# Exploring substitutions in a minibinder against YgiN

The target is the quinol monooxygenase YgiN.

Target sequence: MPVAVIGQFRLPPERLTEARGAMERVVTATLGEAGCLAYSYAEDVLDPGLIRVSELWESRAHLAAHFAAPHMARWQEERAALGLTGRQVTAYELGAAEAL

Starting minibinder sequence: SEEEIKEYKEEILRVIGEGGKIIKELAEDKDITEEEREELDEIAEEFGEGAMLYYTLVEAGVATEEKLRKILEKLRELKRELEELRREVERRR

Folding the sequences together gives this model.
């Protein structure tokens, strides 16, 4: 059963340029994982420092393997050093997809 | 001690990596049955929660030796369950 993850986190606005490299690395590595259908971090145009998270995974097991991946351990260290706060993410199991 | 905490952290990361590899292998296995996939999803969810707890405690600076030991014990237990599931799939071939 496919899984969507929707969420957000906050980075200090003055460190966003520095943080973009770390975010590019984790997003790029995650997009290469088995079962990753979509993975993105997006800066909110109205709220400097607010990063929107959206992900799609083929299954719960694929998402769990993602949490155990080495690039996620590295990202955890990097985001802590960058002052990340307010991380809130929620996983939703999805039914059949329907194009609109 | 700080050295024991460091050793627990290193071991936890190793177990996380090893369990994650097994989860990936089974999630991609074309011979896994629907029942086995459901079992995998349940074990993998608990394993991911344990990894997330570890990262949360470390990020918050409250990862005591006792908390790390409990996380490691749980992750090892779940890894053993993953290994058994993998063995069951392999025996069926």

All structures and binding outcomes here are computed predictions, with nothing measured in a laboratory.

## Glu59 to Trp

What happens when Glu59, in the binder's second helix, becomes Trp? The variant ranks worse. Glu59 forms a salt bridge with target Arg79, which a neutral indole cannot replace, and the model finds no reliable binding pose. The starting design remains the template, the best design so far and the basis for each new variant.

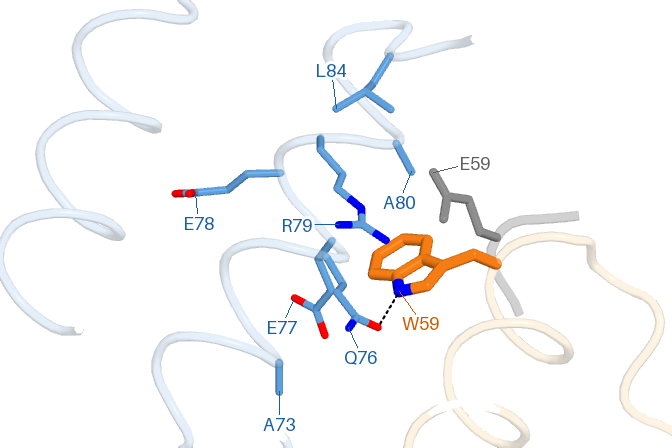
Glu59 to Trp near target Gln76 and Arg79, with the old side chain gray, the new one orange and target residues blue. In every panel, a dashed line is a polar contact in that particular model; the text counts only contacts that most of the models share.

## Asp41 to Ala

Can Ala stand in for the binder's second-helix Asp41? This substitution is expected to hurt. Asp41 rests against target Arg60 and hydrogen-bonds to the backbone of target Ala61. A methyl group cannot make that bond, which may explain why the variant's placement is uncertain.

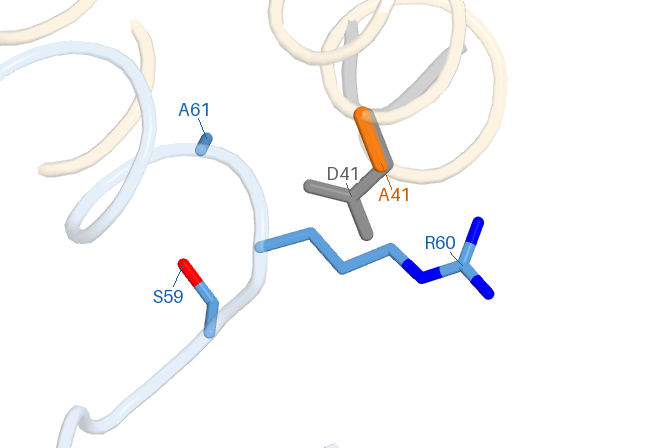
Asp41 to Ala, overlaid on the template's pose beside target Arg60 and Ala61.

## Phe47 to Leu and Glu59 to His

How does the binder fare with Phe47 to Leu and Glu59 to His? It is less likely to bind, by the model. In the template, second-helix Phe47 only grazes target Ala68, while Glu59 pairs with target Arg79. Losing the charge pair is a plausible cause, but with two substitutions and no dependable pose, the blame cannot be assigned.

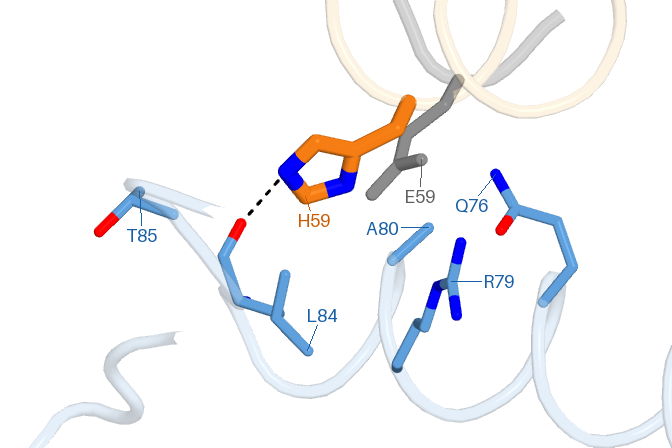
Glu59 to His near target Gln76 and Arg79.

## Met52 to Gln

What does Met52 to Gln do in the binder's second helix? The modelled interaction gets stronger. Met52 hardly reaches target Arg87, whereas Gln hydrogen-bonds to it and sits against target Phe67. An amide of similar length probably offers the arginine a better partner than sulfur does. This variant becomes the template.

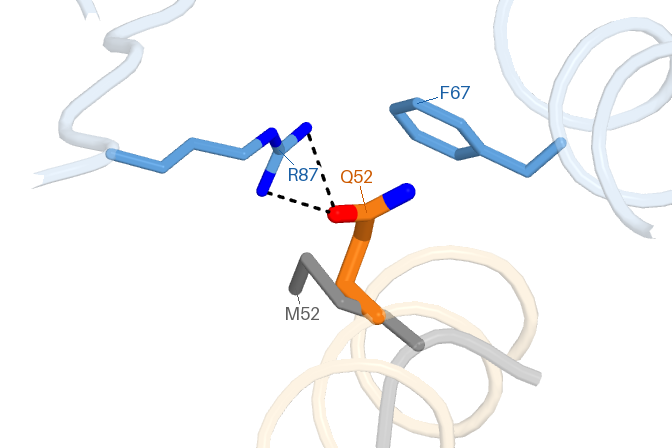
Met52 to Gln beside target Phe67 and Arg87.

## Ala44 to Trp and Ala51 to Leu

What if the binder's second helix takes both Ala44 to Trp and Ala51 to Leu? The pair ranks far worse. Ala44 nestles against target Ala61, and Ala51 lightly brushes target Phe67. Larger side chains might crowd this close approach, although no trustworthy pose emerges to show whether either does.

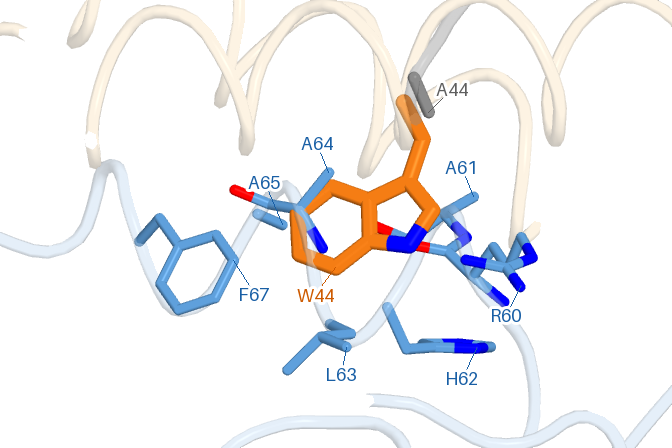
Ala44 to Trp, overlaid on the template's pose near target Ala61, Ala64 and Ala65.

## Gly17 to Phe

How does Gly17 to Phe, in the binder's first helix, turn out? It is expected to help greatly. Glycine makes only glancing contact with target Ala68, but the Phe ring covers target Ala69, Pro70 and Ala73. Burying this nonpolar patch seems to outweigh the loss of packing between binder Glu45 and target Arg60. Phe17 joins Gln52 in the template.

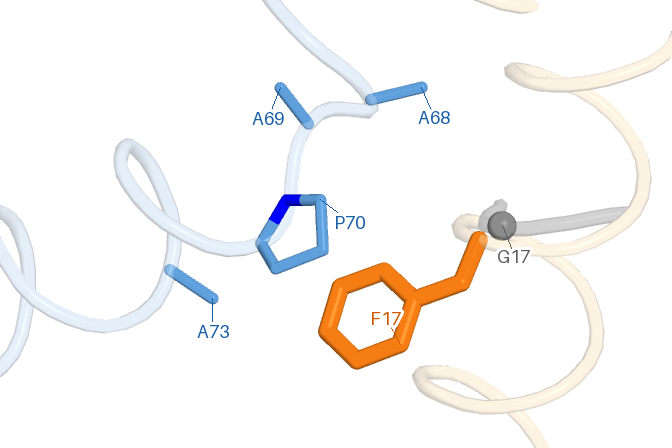
Gly17 to Phe beside target Ala68, Ala69, Pro70 and Ala73.

## Ala44 to Trp and Glu45 to Gln

What comes of pairing Ala44 to Trp with Glu45 to Gln in the binder? The modelled interaction gets weaker. Trp44 trades alanine's contact with target Ala61 for packing and a backbone hydrogen bond at target Ala65. Gln45 touches target Ala61, but the salt bridge to target Arg60 is gone.

The binder also shifts. Its Leu13 meets target Ala73, Gln76 and Glu77, while its Ile16 leaves target Ala68 and its Ile23 leaves target Ala61 and Ala65. The new contacts apparently do not repay those lost.

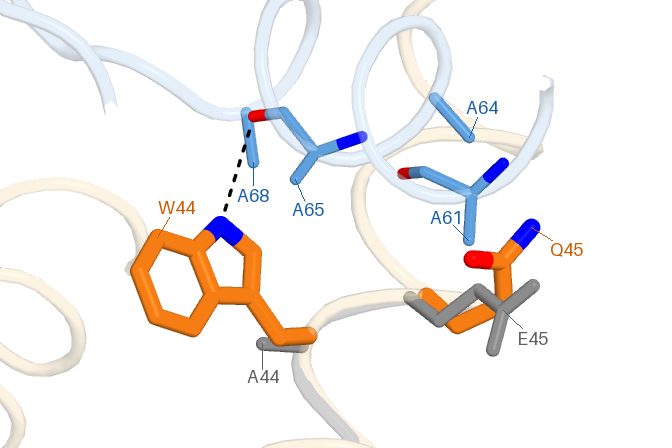
Ala44 to Trp and Glu45 to Gln near target Ala61 and Ala65, with the old binder overlaid on the new pose.

## Phe17 to Leu and Glu59 to Lys

Where do Phe17 to Leu and Glu59 to Lys leave the binder? By the model, it is far less likely to bind. Leu may cover less of the patch around target Pro70, and Lys puts a positive charge where Glu paired with target Arg79. No convincing pose results, and this variant cannot separate the two effects.

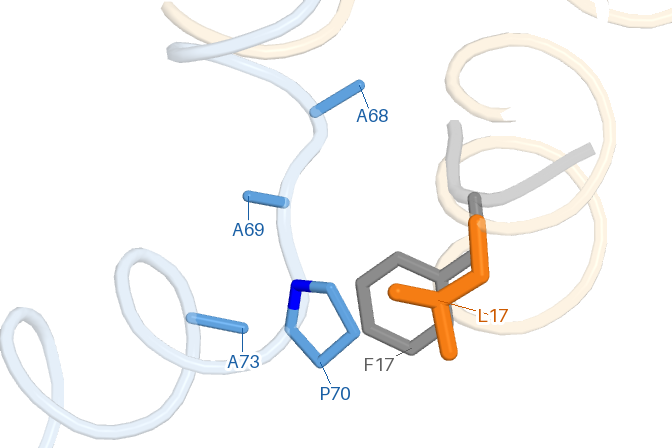
Phe17 to Leu near target Ala69, Pro70 and Ala73.

## Asp41 to Asn and Gln52 to Met

What follows when binder Asp41 becomes Asn and Gln52 reverts to Met? Together they are expected to hurt badly. Asn41 keeps the backbone hydrogen bond to target Ala61 but no longer leans on target Arg60. Met52 keeps contact with target Phe67 but lacks the hydrogen bond to target Arg87. Either loss, or both, could be responsible.

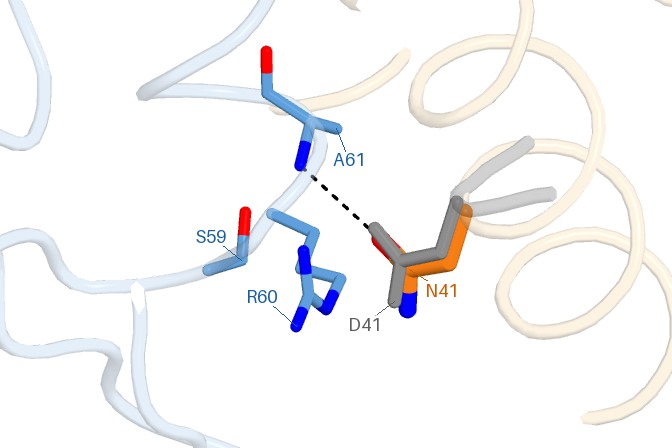
Asp41 to Asn beside target Arg60 and Ala61.

## Glu59 to Lys

What does the binder's Glu59 to Lys do alone? It ranks far worse. Glu59 lies against target Gln76 and bridges to target Arg79, whereas the Lys variant has no reliable placement. Repulsion from the arginine is a likely reason. Since this substitution suffices for a large drop, the earlier pairing says little about Leu17.

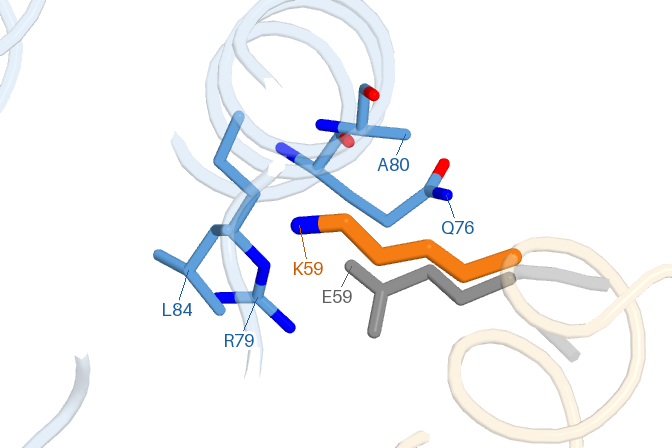
Glu59 to Lys, overlaid on the template's pose near target Gln76 and Arg79.

## Gln52 to Ala

How does the binder respond to Gln52 to Ala? The modelled interaction gets much weaker. Gln reaches both target Phe67 and Arg87, while Ala holds no lasting contact. The position appears to need length as well as a hydrogen-bonding tip.

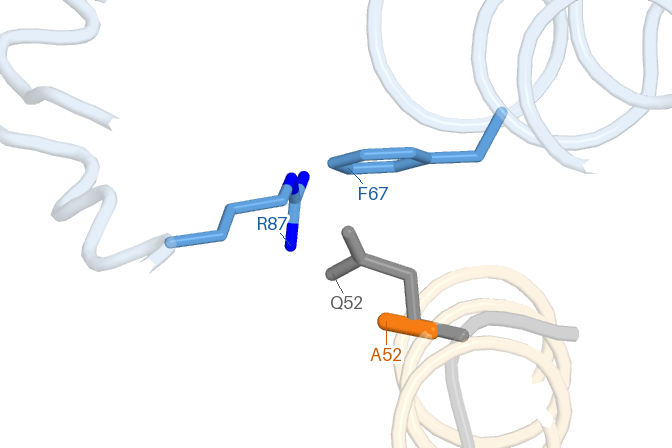
Gln52 to Ala near target Phe67 and Arg87.

## Glu46 to Val and Ala60 to Glu

What is the effect of Glu46 to Val with Ala60 to Glu in the binder's second helix? The variant ranks about the same. Neither position consistently touches the target before or after, which probably explains the tolerance. The template is unchanged.

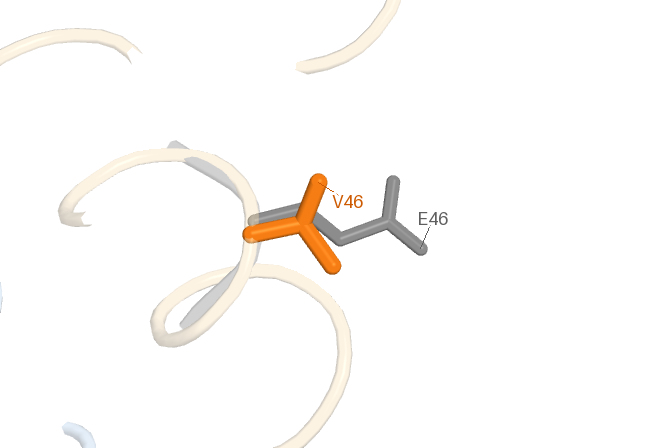
Glu46 to Val, with no target residue close enough to draw.

## Ala44 to Tyr

Does binder Ala44 to Tyr make a difference? It is expected to hurt severely. Alanine fits against target Ala61, and with Tyr the model cannot settle on a pose. Alongside both Trp44 variants, this single substitution suggests there is little room here for an aromatic ring.

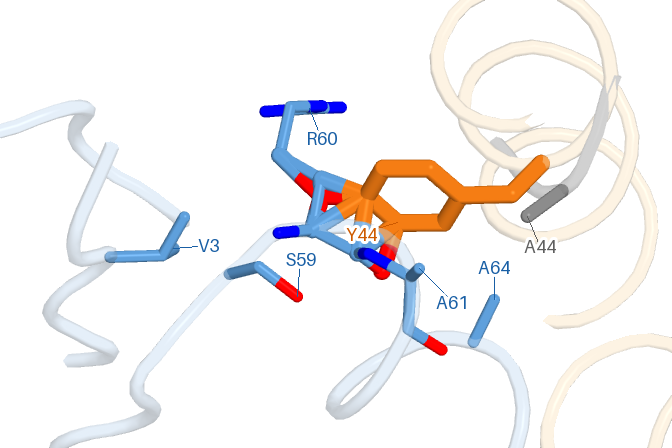
Ala44 to Tyr near target Arg60, Ala61 and Ala64.

## Tyr55 to Leu

What if Tyr55, in the binder's second helix, becomes Leu? Binding is much less likely, by the model. Tyr55 lies across target Ala73 and Gln76, and the variant has no dependable pose. A shorter, branched side chain presumably cannot reproduce the ring's broad contact.

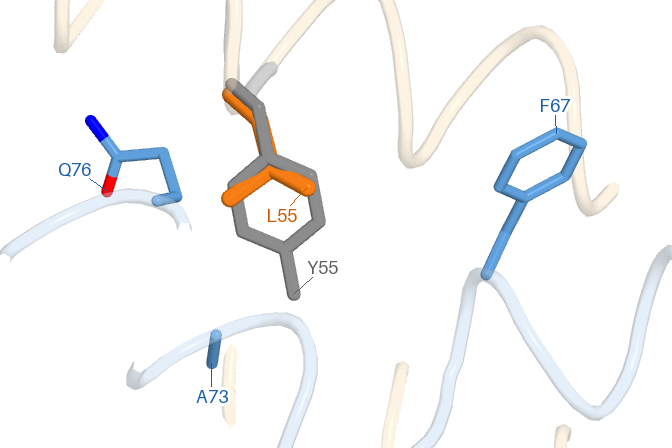
Tyr55 to Leu, overlaid on the template's pose near target Phe67, Ala73 and Gln76.

## Ile16 to Met and Glu46 to Pro

How do Ile16 to Met and Glu46 to Pro affect the binder? This variant ranks better. First-helix Met16 contacts target Ala68 as Ile did, and position 46 still has no steady target contact. Elsewhere, binder Phe47 settles against target Ala68, binder Ala51 meets target Phe67, and binder Tyr55 hydrogen-bonds to that residue's backbone. Binder Asp41 loses its packing with target Arg60.

Proline can bend a helix and methionine is flexible, so either might adjust the fit, but neither is tested alone. Both enter the template.

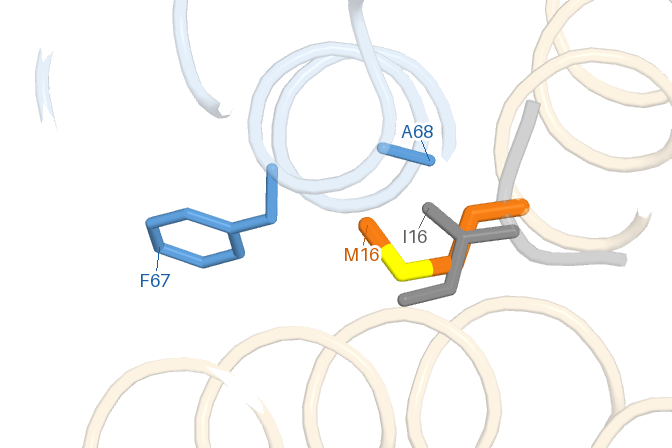
Ile16 to Met beside target Phe67 and Ala68.

## Gly20 to Arg and Glu59 to Gln

What happens with Gly20 to Arg and Glu59 to Gln in the binder? The modelled interaction becomes far weaker. First-helix Gly20 skims target Ala65 and Ala68, where Arg may be too bulky, and Gln59 lacks the charge for a salt bridge with target Arg79. Without a credible pose, both explanations remain open.

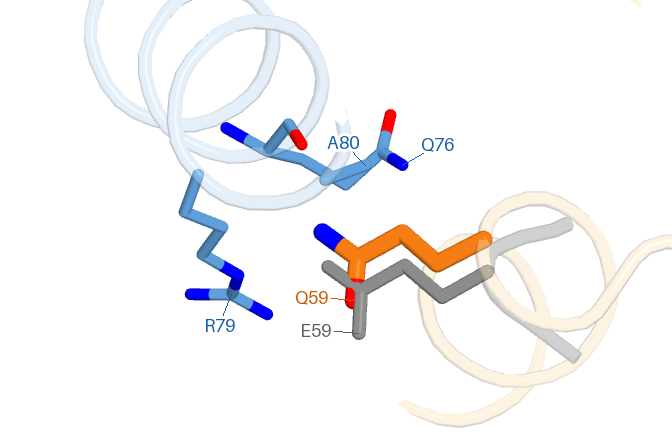
Glu59 to Gln, overlaid on the template's pose near target Gln76 and Arg79.

## Glu34 to Pro

Does Glu34 to Pro, in the binder's second helix, alter the prediction? The ranking is essentially unchanged. Neither residue keeps contact with the target. Binder Asp41 gains packing and a salt bridge with target Arg60, yet these bring no evident benefit, and the substitution is not carried forward.

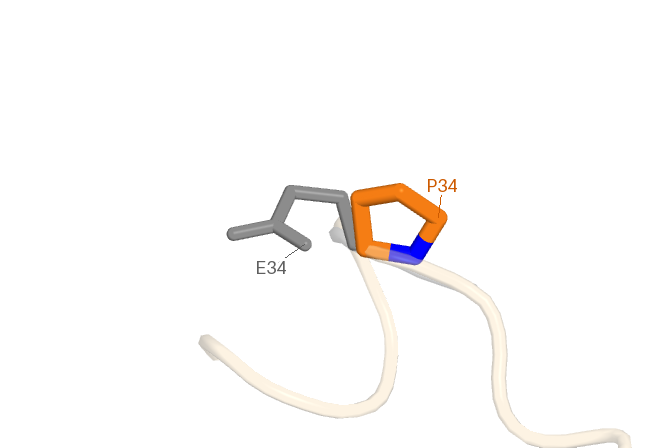
Glu34 to Pro, with no target residue near enough to show.

## What the predictions favor against YgiN

The best design carries Ile16 to Met, Gly17 to Phe, Glu46 to Pro and Met52 to Gln. It ranks far better than the start, and its interface is predicted with confidence.

Final sequence: SEEEIKEYKEEILRVMFEGGKIIKELAEDKDITEEEREELDEIAEPFGEGAQLYYTLVEAGVATEEKLRKILEKLRELKRELEELRREVERRR

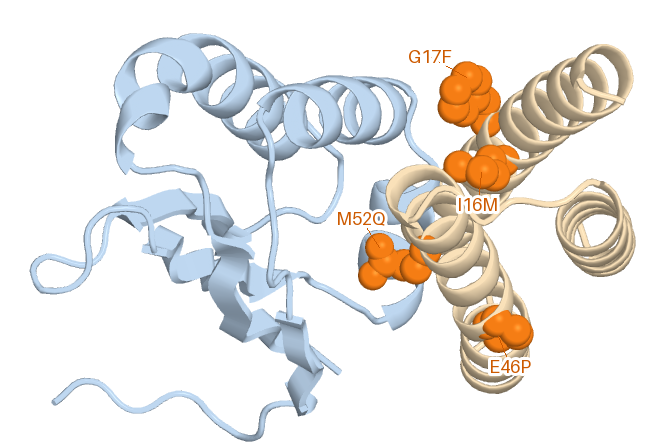
The final complex, with the target pale blue, the binder pale orange and side chains that differ from the start as orange spheres.

The predictions favor aromatic cover for the target's small nonpolar residues: binder Phe17 over target Ala69, Pro70 and Ala73, and binder Tyr55 against target Ala73 and Gln76. The binder's Met16, Ile23, Leu40, Phe47 and Ala51 add hydrophobic contact along target Ala61, Ala65, Phe67 and Ala68. Met16 and Pro46 are supported only as a pair.

They also favor polar partners for the target's arginines: an acid at binder position 59 for Arg79, and a long amide at binder position 52 for Arg87. Binder Asp41 bonds to the backbone of target Ala61, and binder Glu45, never changed alone, pairs with target Arg60. Binder Lys24 and Glu28 reach target Glu33 and His62 respectively, though their importance is untested.

The model disfavors aromatic bulk at binder position 44, removal or reversal of the charge at 59, and smaller side chains at 41, 52 or 55.